The starting design was a 126-residue nanobody, modelled against a RidA family protein from Acidobacteriota with its CDR2, CDR3 and part of its framework on the target's surface.

Target: MTLRRITCLLLVLTFSIAANAGDRKFIVKPRSGDRKALPFSEAVLVGNTLYIAGHIGLDAKTDLPPASAEDEARLVMDGIKQTVESAGMSMDDVVSMQIFCTDLKLYDTFNAVYKIYFHGDFPARAFIGTDKLLRNGHYEVLGVAVKRSQ

Starting nanobody: EVQLVESGGGLVQPGGSLRLSCAASGRTSSLYSMAWFRQAPGQEREFVAGINLKYGYILYADSVRGRFTNSRDNSKNTLYLQMNSLRAEDTAVYYCAADRDPYSHGGDYNEETSYWGQGTLVTVSS

The two are predicted to dock like this:
Amino acid sequence: MTLRRITCLLLVLTFSIAANAGDRKFIVKPRSGDRKALPFSEAVLVGNTLYIAGHIGLDAKTDLPPASAEDEARLVMDGIKQTVESAGMSMDDVVSMQIFCTDLKLYDTFNAVYKIYFHGDFPARAFIGTDKLLRNGHYEVLGVAVKRSQ
Amino acid sequence: EVQLVESGGGLVQPGGSLRLSCAASGRTSSLYSMAWFRQAPGQEREFVAGINLKYGYILYADSVRGRFTNSRDNSKNTLYLQMNSLRAEDTAVYYCAADRDPYSHGGDYNEETSYWGQGTLVTVSS
């Protein structure tokens, strides 16, 4: 095998690797007014892998958690769903989830809502107790989704 | 039928700004997403920015994040691309695209099944 053939093969391999590595897309949630972007993206799509930022459950009108922990869980999971769908994926593409919760007694309440969002196998998951979340919320959820080939 | 017409291209100096518009007409209620792509001579067409029409979420390619702003005016069925801090490498024909397929708005538009405009030329040169 000549040096020229090795160079051609390396060029092809380099092009394939570079195309995958440089292909990032940043998902930004719609904002009201002229506000500058927050110091995070709602998600980052790298090739087929979506890195989902932490979502909290706030009522859109009040910008506060609703009174019901069940309704708060729905807002969290709806936010995740909207982010995932905005990347061209579905909730069944989610492979990993981390749930931070300020009161572990809410485990069964959260699960009752959470499972409605998946129709296939559940993602890998941690459910973690924490002291406080922003806006006095009870849940913050982040995760990873992987799009299968179309 | 959906038709897309781009406008706002032109010649601008490095560091300057332009605002592109894409007017959508026809059966636009079936659209799930719209996006801007660009193609420089001898290059593959590349994704620039997109918008999910159901939720309003915006996607940006790495190369334009922080410099370009994607937005829309639902009352006029118009997608805008505000391009700031323009560079020579932004020189390209900019195309508007739209798609009905919810799985396309992650940037996976198709030349045969998606809707495409004719393009508007942006030249960044001193």

Residues are numbered sequentially along each chain, not by an antibody scheme. The nanobody's Ile58, Tyr60 and Asp62 made backbone hydrogen bonds with the target's Val28, Phe26 and Arg24, along an exposed strand. Its Tyr55 and Tyr57 lay against the target helix bearing Gln82 to Ser86, while CDR3 reached past that helix to Lys147. All structures and outcomes here came from computation, and nothing was measured in a laboratory.

Each mutant was compared with the parent, the best design up to that point. Edited residues belong to the nanobody, and the residues they touch belong to the target.

The first edit, G56N, replaced a CDR2 glycine that only grazed Pro30. It was predicted to impair binding severely, and the mutant could not be placed reliably on the target. Glycine may allow a backbone turn here that other residues adopt less easily.

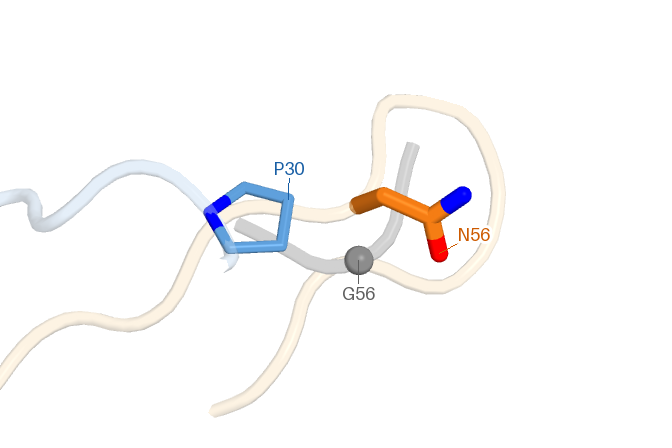
G56N near Pro30, laid onto the parent's pose, with the old side chain gray, the new one orange and target residues blue. The close-ups each come from a single predicted structure, whose polar contacts are dashed; a bond that most other predictions lack is treated as absent in the text.

H105M changed a CDR3 histidine that rested on Ser86 and hydrogen-bonded to its backbone. The mutant was expected to be a much stronger binder and became the parent. Met105 stayed against Ser86 without that bond, while the nanobody's Tyr57 gained contact with Glu42 and its Leu59 with Lys25. A flexible, nonpolar chain may have let the whole interface settle better.

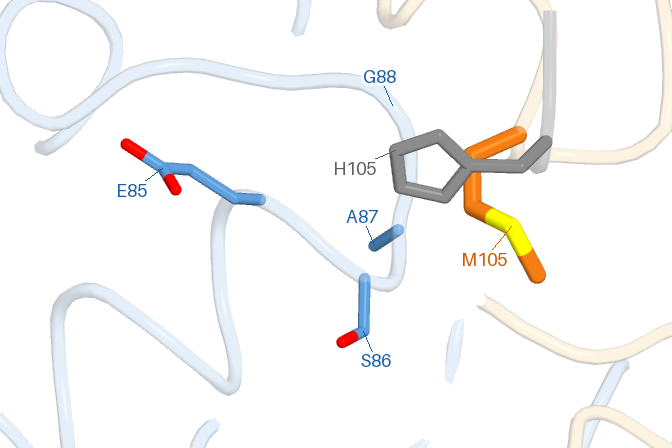
H105M beside target residues Glu85 to Gly88.

N52H and M105L were made together, at a CDR2 asparagine that brushed Glu85 and Ser86 and at the methionine on Ser86. Predicted affinity was about unchanged, so the parent was kept. His52 packed on Ser86 and Leu105 made a backbone hydrogen bond with Gly88, but losses elsewhere, including the nanobody's Leu59 on Lys25, may have offset these gains.

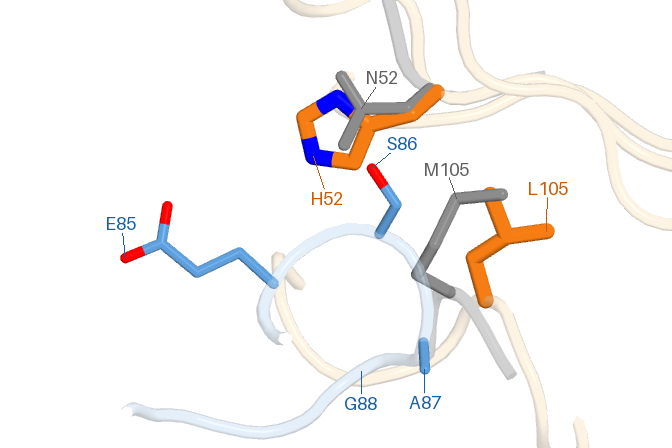
N52H and M105L with target residues Glu85 to Gly88.

Y57F removed the hydroxyl from a CDR2 tyrosine lying between strand and helix, against Ile27, Lys29, Pro30, Glu42, Gln82, Thr83 and Ser86. It was expected to reduce affinity sharply in this parent and was dropped. Phe57 touched all the same residues, so the contacts did not explain the result.

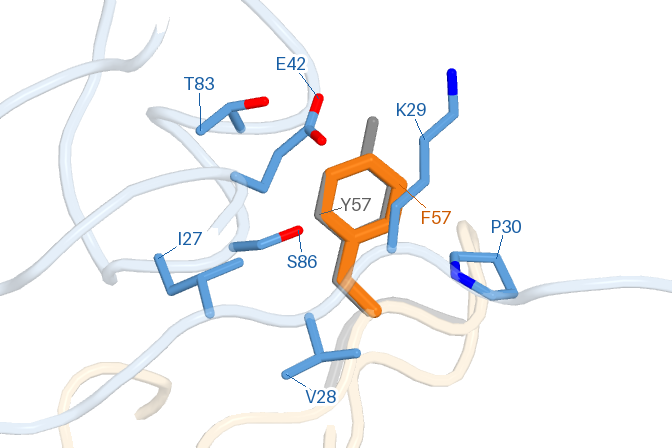
Y57F among the target's Ile27, Pro30, Glu42 and Ser86.

G106R gave a long, charged side chain to a CDR3 glycine that lightly touched Lys25, Leu45, Ala87 and Gly88. A much weaker binder was predicted. Arg106 packed on Leu45, Gly88 and Lys147 and hydrogen-bonded to Asn48, but the nanobody's Tyr103 and Asp108 lost their bonds to Lys147. Crowding a positive charge against that lysine was a plausible cause.

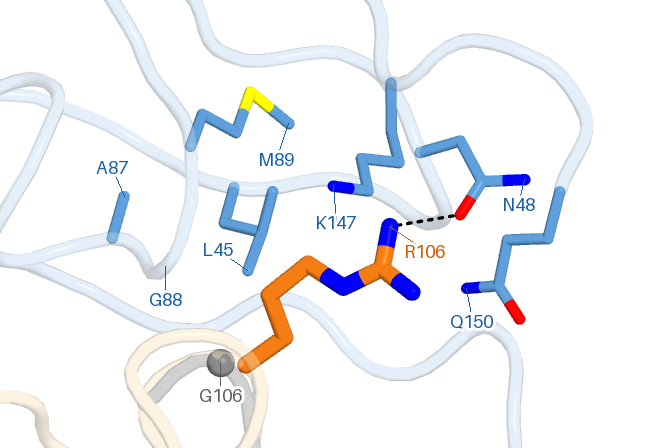
G106R with the target's Leu45, Asn48, Gly88 and Lys147.

Y57E put a carboxylate in place of the ring between Ile27, Pro30 and the helix. This edit was predicted to impair binding greatly, and no dependable pose emerged. Glutamate probably could not replace the ring's broad packing surface, and its charge would have sat near Glu42.

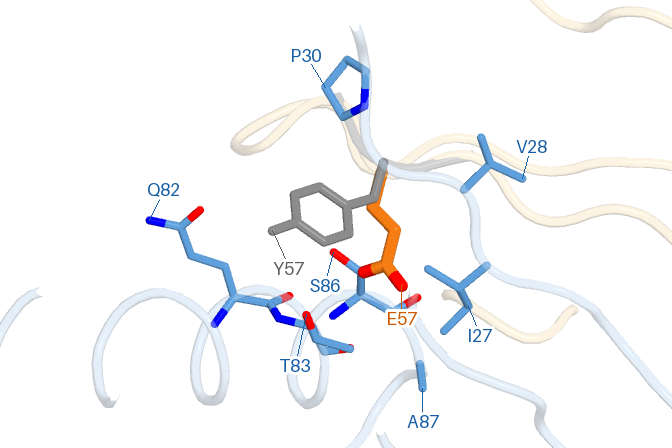
Y57E laid onto the parent's pose, near the target's Ile27, Pro30 and Thr83.

The next mutant combined I58L, at the backbone bond to Val28, with M105R, at the contact with Ser86. Expected affinity fell steeply. Leu58 kept the backbone bond, while Arg105 reached Asn48 and Lys147 and the nanobody shifted on the target. Another positive charge beside Lys147 was the likelier problem, although neither edit was tested alone.

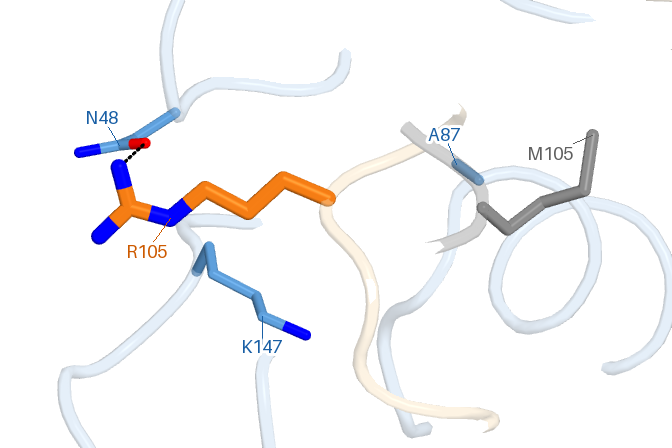
M105R near the target's Asn48, Ala87 and Lys147, with the parent laid onto the new pose.

Y32E altered a CDR1 tyrosine that skimmed Glu85, and Y55R a CDR2 tyrosine that packed on Gln82 and Glu85 and hydrogen-bonded to the latter. The mutant was expected to be a far weaker binder. Glu32 found no lasting partner, and Arg55 formed a salt bridge with Glu85 but no longer packed on it. An exposed ion pair may have been poor compensation for two lost rings.

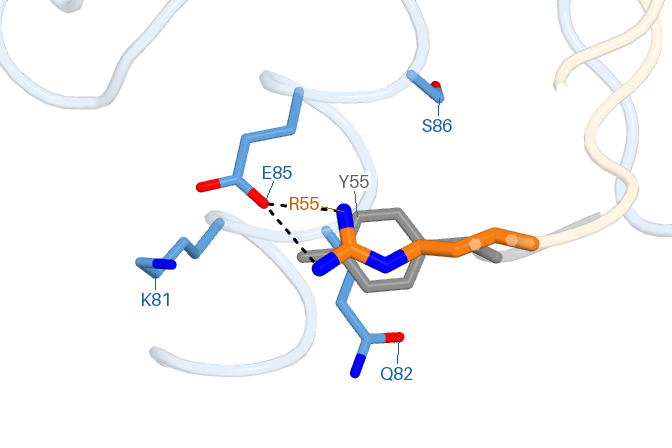
Y55R beside the target's Lys81, Gln82, Glu85 and Ser86.

I58M changed the residue whose backbone bonded to Val28. Binding was predicted to stay much the same, and the parent remained. Met58 kept the bond, as suits a contact that does not use the side chain.

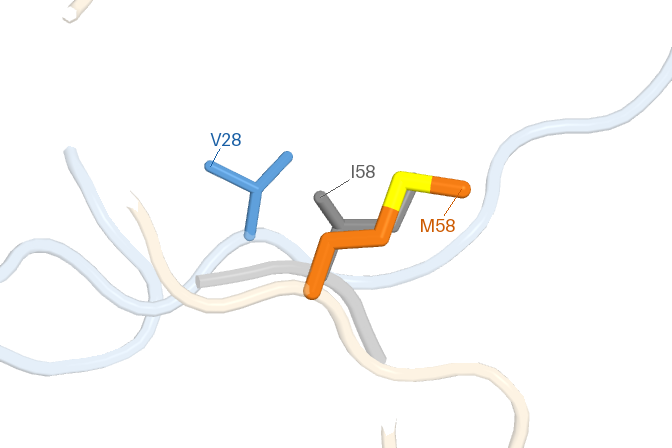
I58M next to the target's Val28.

N52Y enlarged the asparagine at the fringe of Glu85 and Ser86, and came with I58L, opposite Val28. The pair was expected to enhance affinity and was carried forward. Tyr52 packed on both helix residues and Leu58 kept the backbone bond, although the nanobody's Asp108 lost its salt bridge to Lys147. Better coverage of the helix may have helped, but the two edits shared the credit.

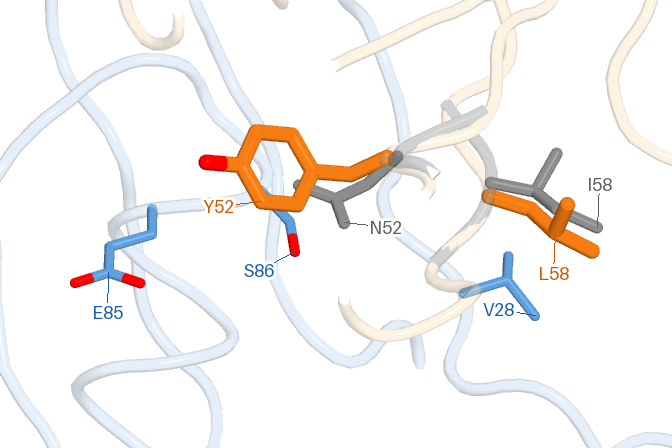
N52Y and I58L with the target's Val28, Glu85 and Ser86.

Y52T shortened that new ring on Glu85 and Ser86, while P102N replaced a CDR3 proline in faint contact with Glu85 and Gly88. Together they were predicted to impair binding heavily. Thr52 packed only on Ser86, Asn102 made little contact, and the nanobody's Tyr103 left Met89. Losing proline may have loosened CDR3, though its effect was not isolated.

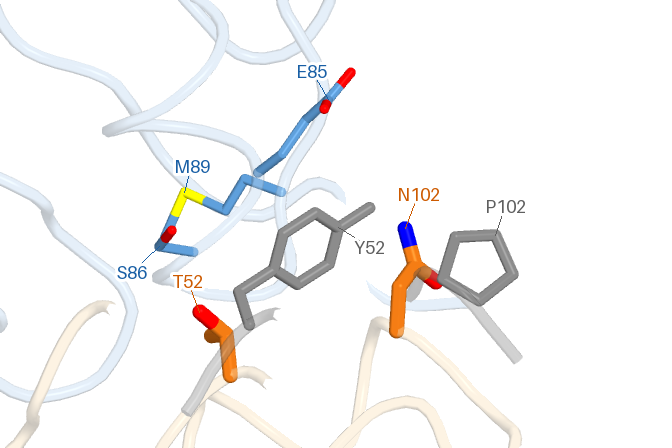
Y52T and P102N near the target's Glu85, Ser86 and Met89.

G56L, at the glycine by Pro30, was paired with Y103W, at a CDR3 tyrosine that packed on Met89 and bonded to Lys147 through its backbone. This mutant was expected to be a weaker binder. Trp103 kept that bond and spread over Gly88, Met89 and Ser90, whereas Leu56 gained nothing. As with G56N, the loss of glycine may have been responsible.

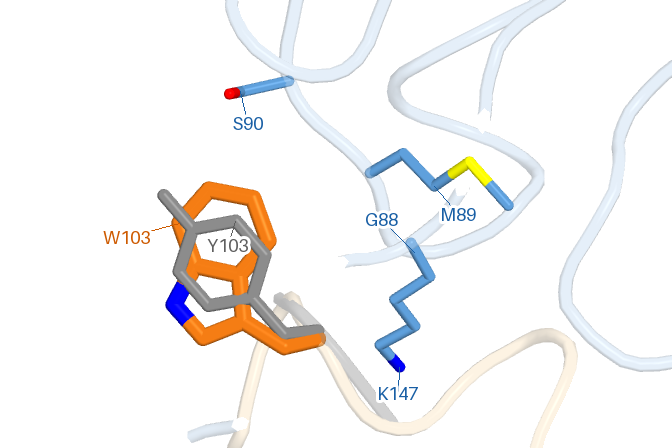
Y103W against the target's Gly88, Met89, Ser90 and Lys147.

Y55I and M105I introduced isoleucine at the tyrosine on Gln82 and Glu85 and at the methionine, whose backbone now bonded to Gly88. A large drop in affinity was predicted, with no trustworthy pose. Isoleucine cannot offer Glu85 a side-chain hydrogen bond, and its branching may have constrained CDR3, so either edit could have contributed.

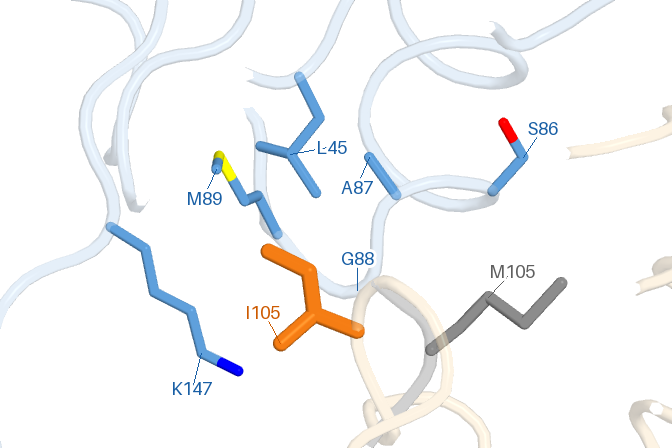
M105I among the target's Leu45, Ser86, Gly88 and Lys147.

L59S trimmed a CDR2 leucine that packed on Lys25 and Ile27, and G106V enlarged the glycine near Lys25, Leu45 and Ala87. These edits were predicted to improve binding, making this the new parent. Ser59 hardly touched the strand, but Val106 packed on Lys25 and Ala87 and made a backbone hydrogen bond with Ala87. The nanobody's Met105 also settled against Asn48 and Lys147, and its Leu58 against Val28. Compact, uncharged valine seemed to fit where arginine had not, perhaps using room freed by the serine.

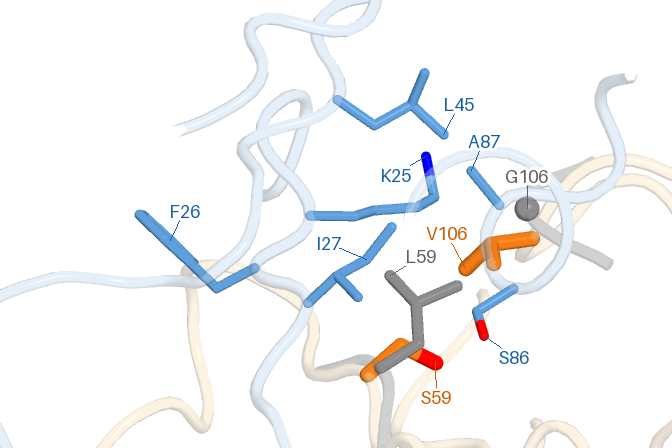
L59S and G106V with the target's Lys25, Ile27, Leu45 and Ala87.

Y55R was then combined with M105L, changing the ring on Gln82 and Glu85 and the methionine on Asn48 and Lys147. The mutant was expected to be a much weaker binder, and its placement was uncertain. Since Leu105 had been tolerated in an earlier pair, suspicion fell mainly on losing the ring at 55.

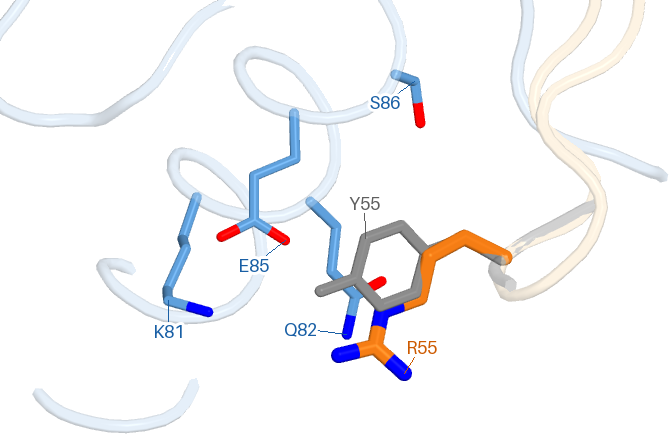
Y55R laid onto the parent's pose, beside the target's Gln82 and Glu85.

Y55W exchanged that ring on Gln82 and Glu85 for a larger one, alongside S59A at the serine that grazed Phe26 and Ile27. No clear change in affinity was expected, and the parent stood. Trp55 still packed on Gln82 and hydrogen-bonded to Glu85, while Ala59 remained peripheral. An aromatic hydrogen-bond donor appeared sufficient at 55.

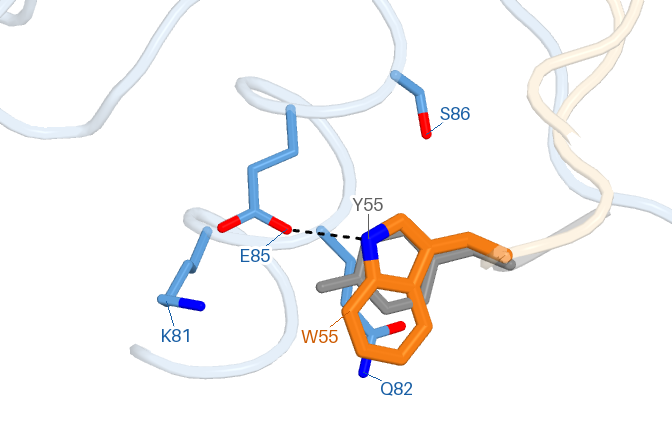
Y55W beside the target's Lys81, Gln82, Glu85 and Ser86.

Y52N restored asparagine at the contact with Glu85 and Ser86, and Y57F again removed the hydroxyl between strand and helix. Predicted binding was essentially unchanged, so neither edit was adopted. Asn52 packed on Ser86, and Phe57 kept all the tyrosine's partners. The contrast with Y57F alone suggested that its cost depended on the surrounding sequence, and that Tyr52 was not essential.

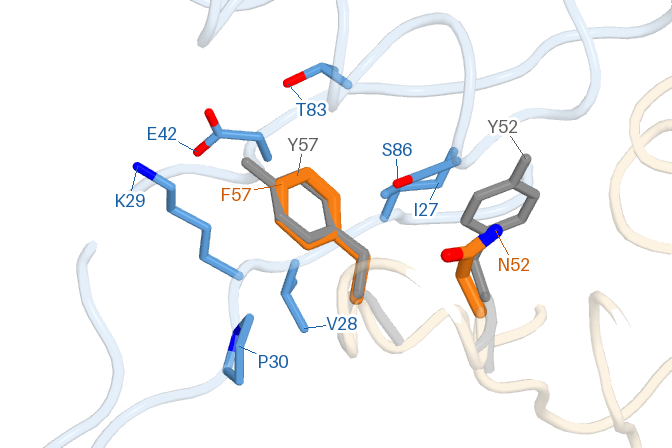
Y52N and Y57F, with the target's Ile27, Pro30, Glu42 and Ser86.

The best design overall carried N52Y, I58L, L59S, H105M and G106V. It had a confidently modelled interface and was expected to be a much stronger binder than the start.

Final nanobody: EVQLVESGGGLVQPGGSLRLSCAASGRTSSLYSMAWFRQAPGQEREFVAGIYLKYGYLSYADSVRGRFTNSRDNSKNTLYLQMNSLRAEDTAVYYCAADRDPYSMVGDYNEETSYWGQGTLVTVSS

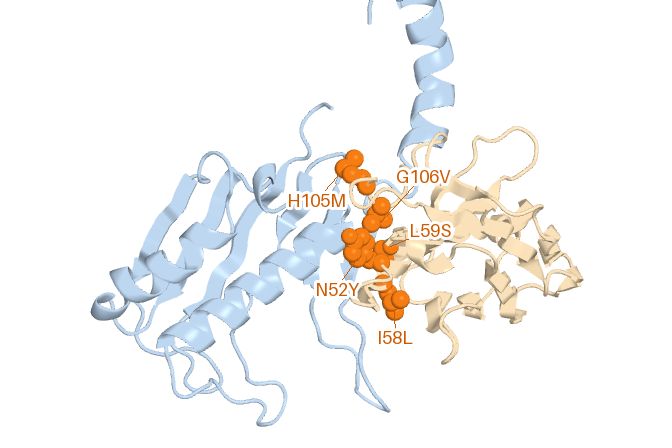
The final complex, with the target pale blue, the nanobody pale orange and side chains that differ from the start as orange spheres.

For this target, the predictions favored a binder that paired its backbone with the target's Arg24, Phe26 and Val28 through positions 62, 60 and 58, with several nonpolar side chains acceptable at 58. They favored an aromatic ring at 57 between strand and helix, most safely tyrosine, and an aromatic donor at 55 for the target's Gln82 and Glu85. Position 52 was more permissive. In CDR3 they favored methionine at 105 and valine at 106, the latter alongside a small residue at 59, with the backbone of 103 bonded to the target's Lys147.

The predictions argued against a negative charge at 57, arginine at 105 or 106 near the target's Lys147, and replacing the binder's Gly56. On evidence from paired edits only, they also favored keeping the binder's Pro102 and avoiding nonaromatic residues at 55.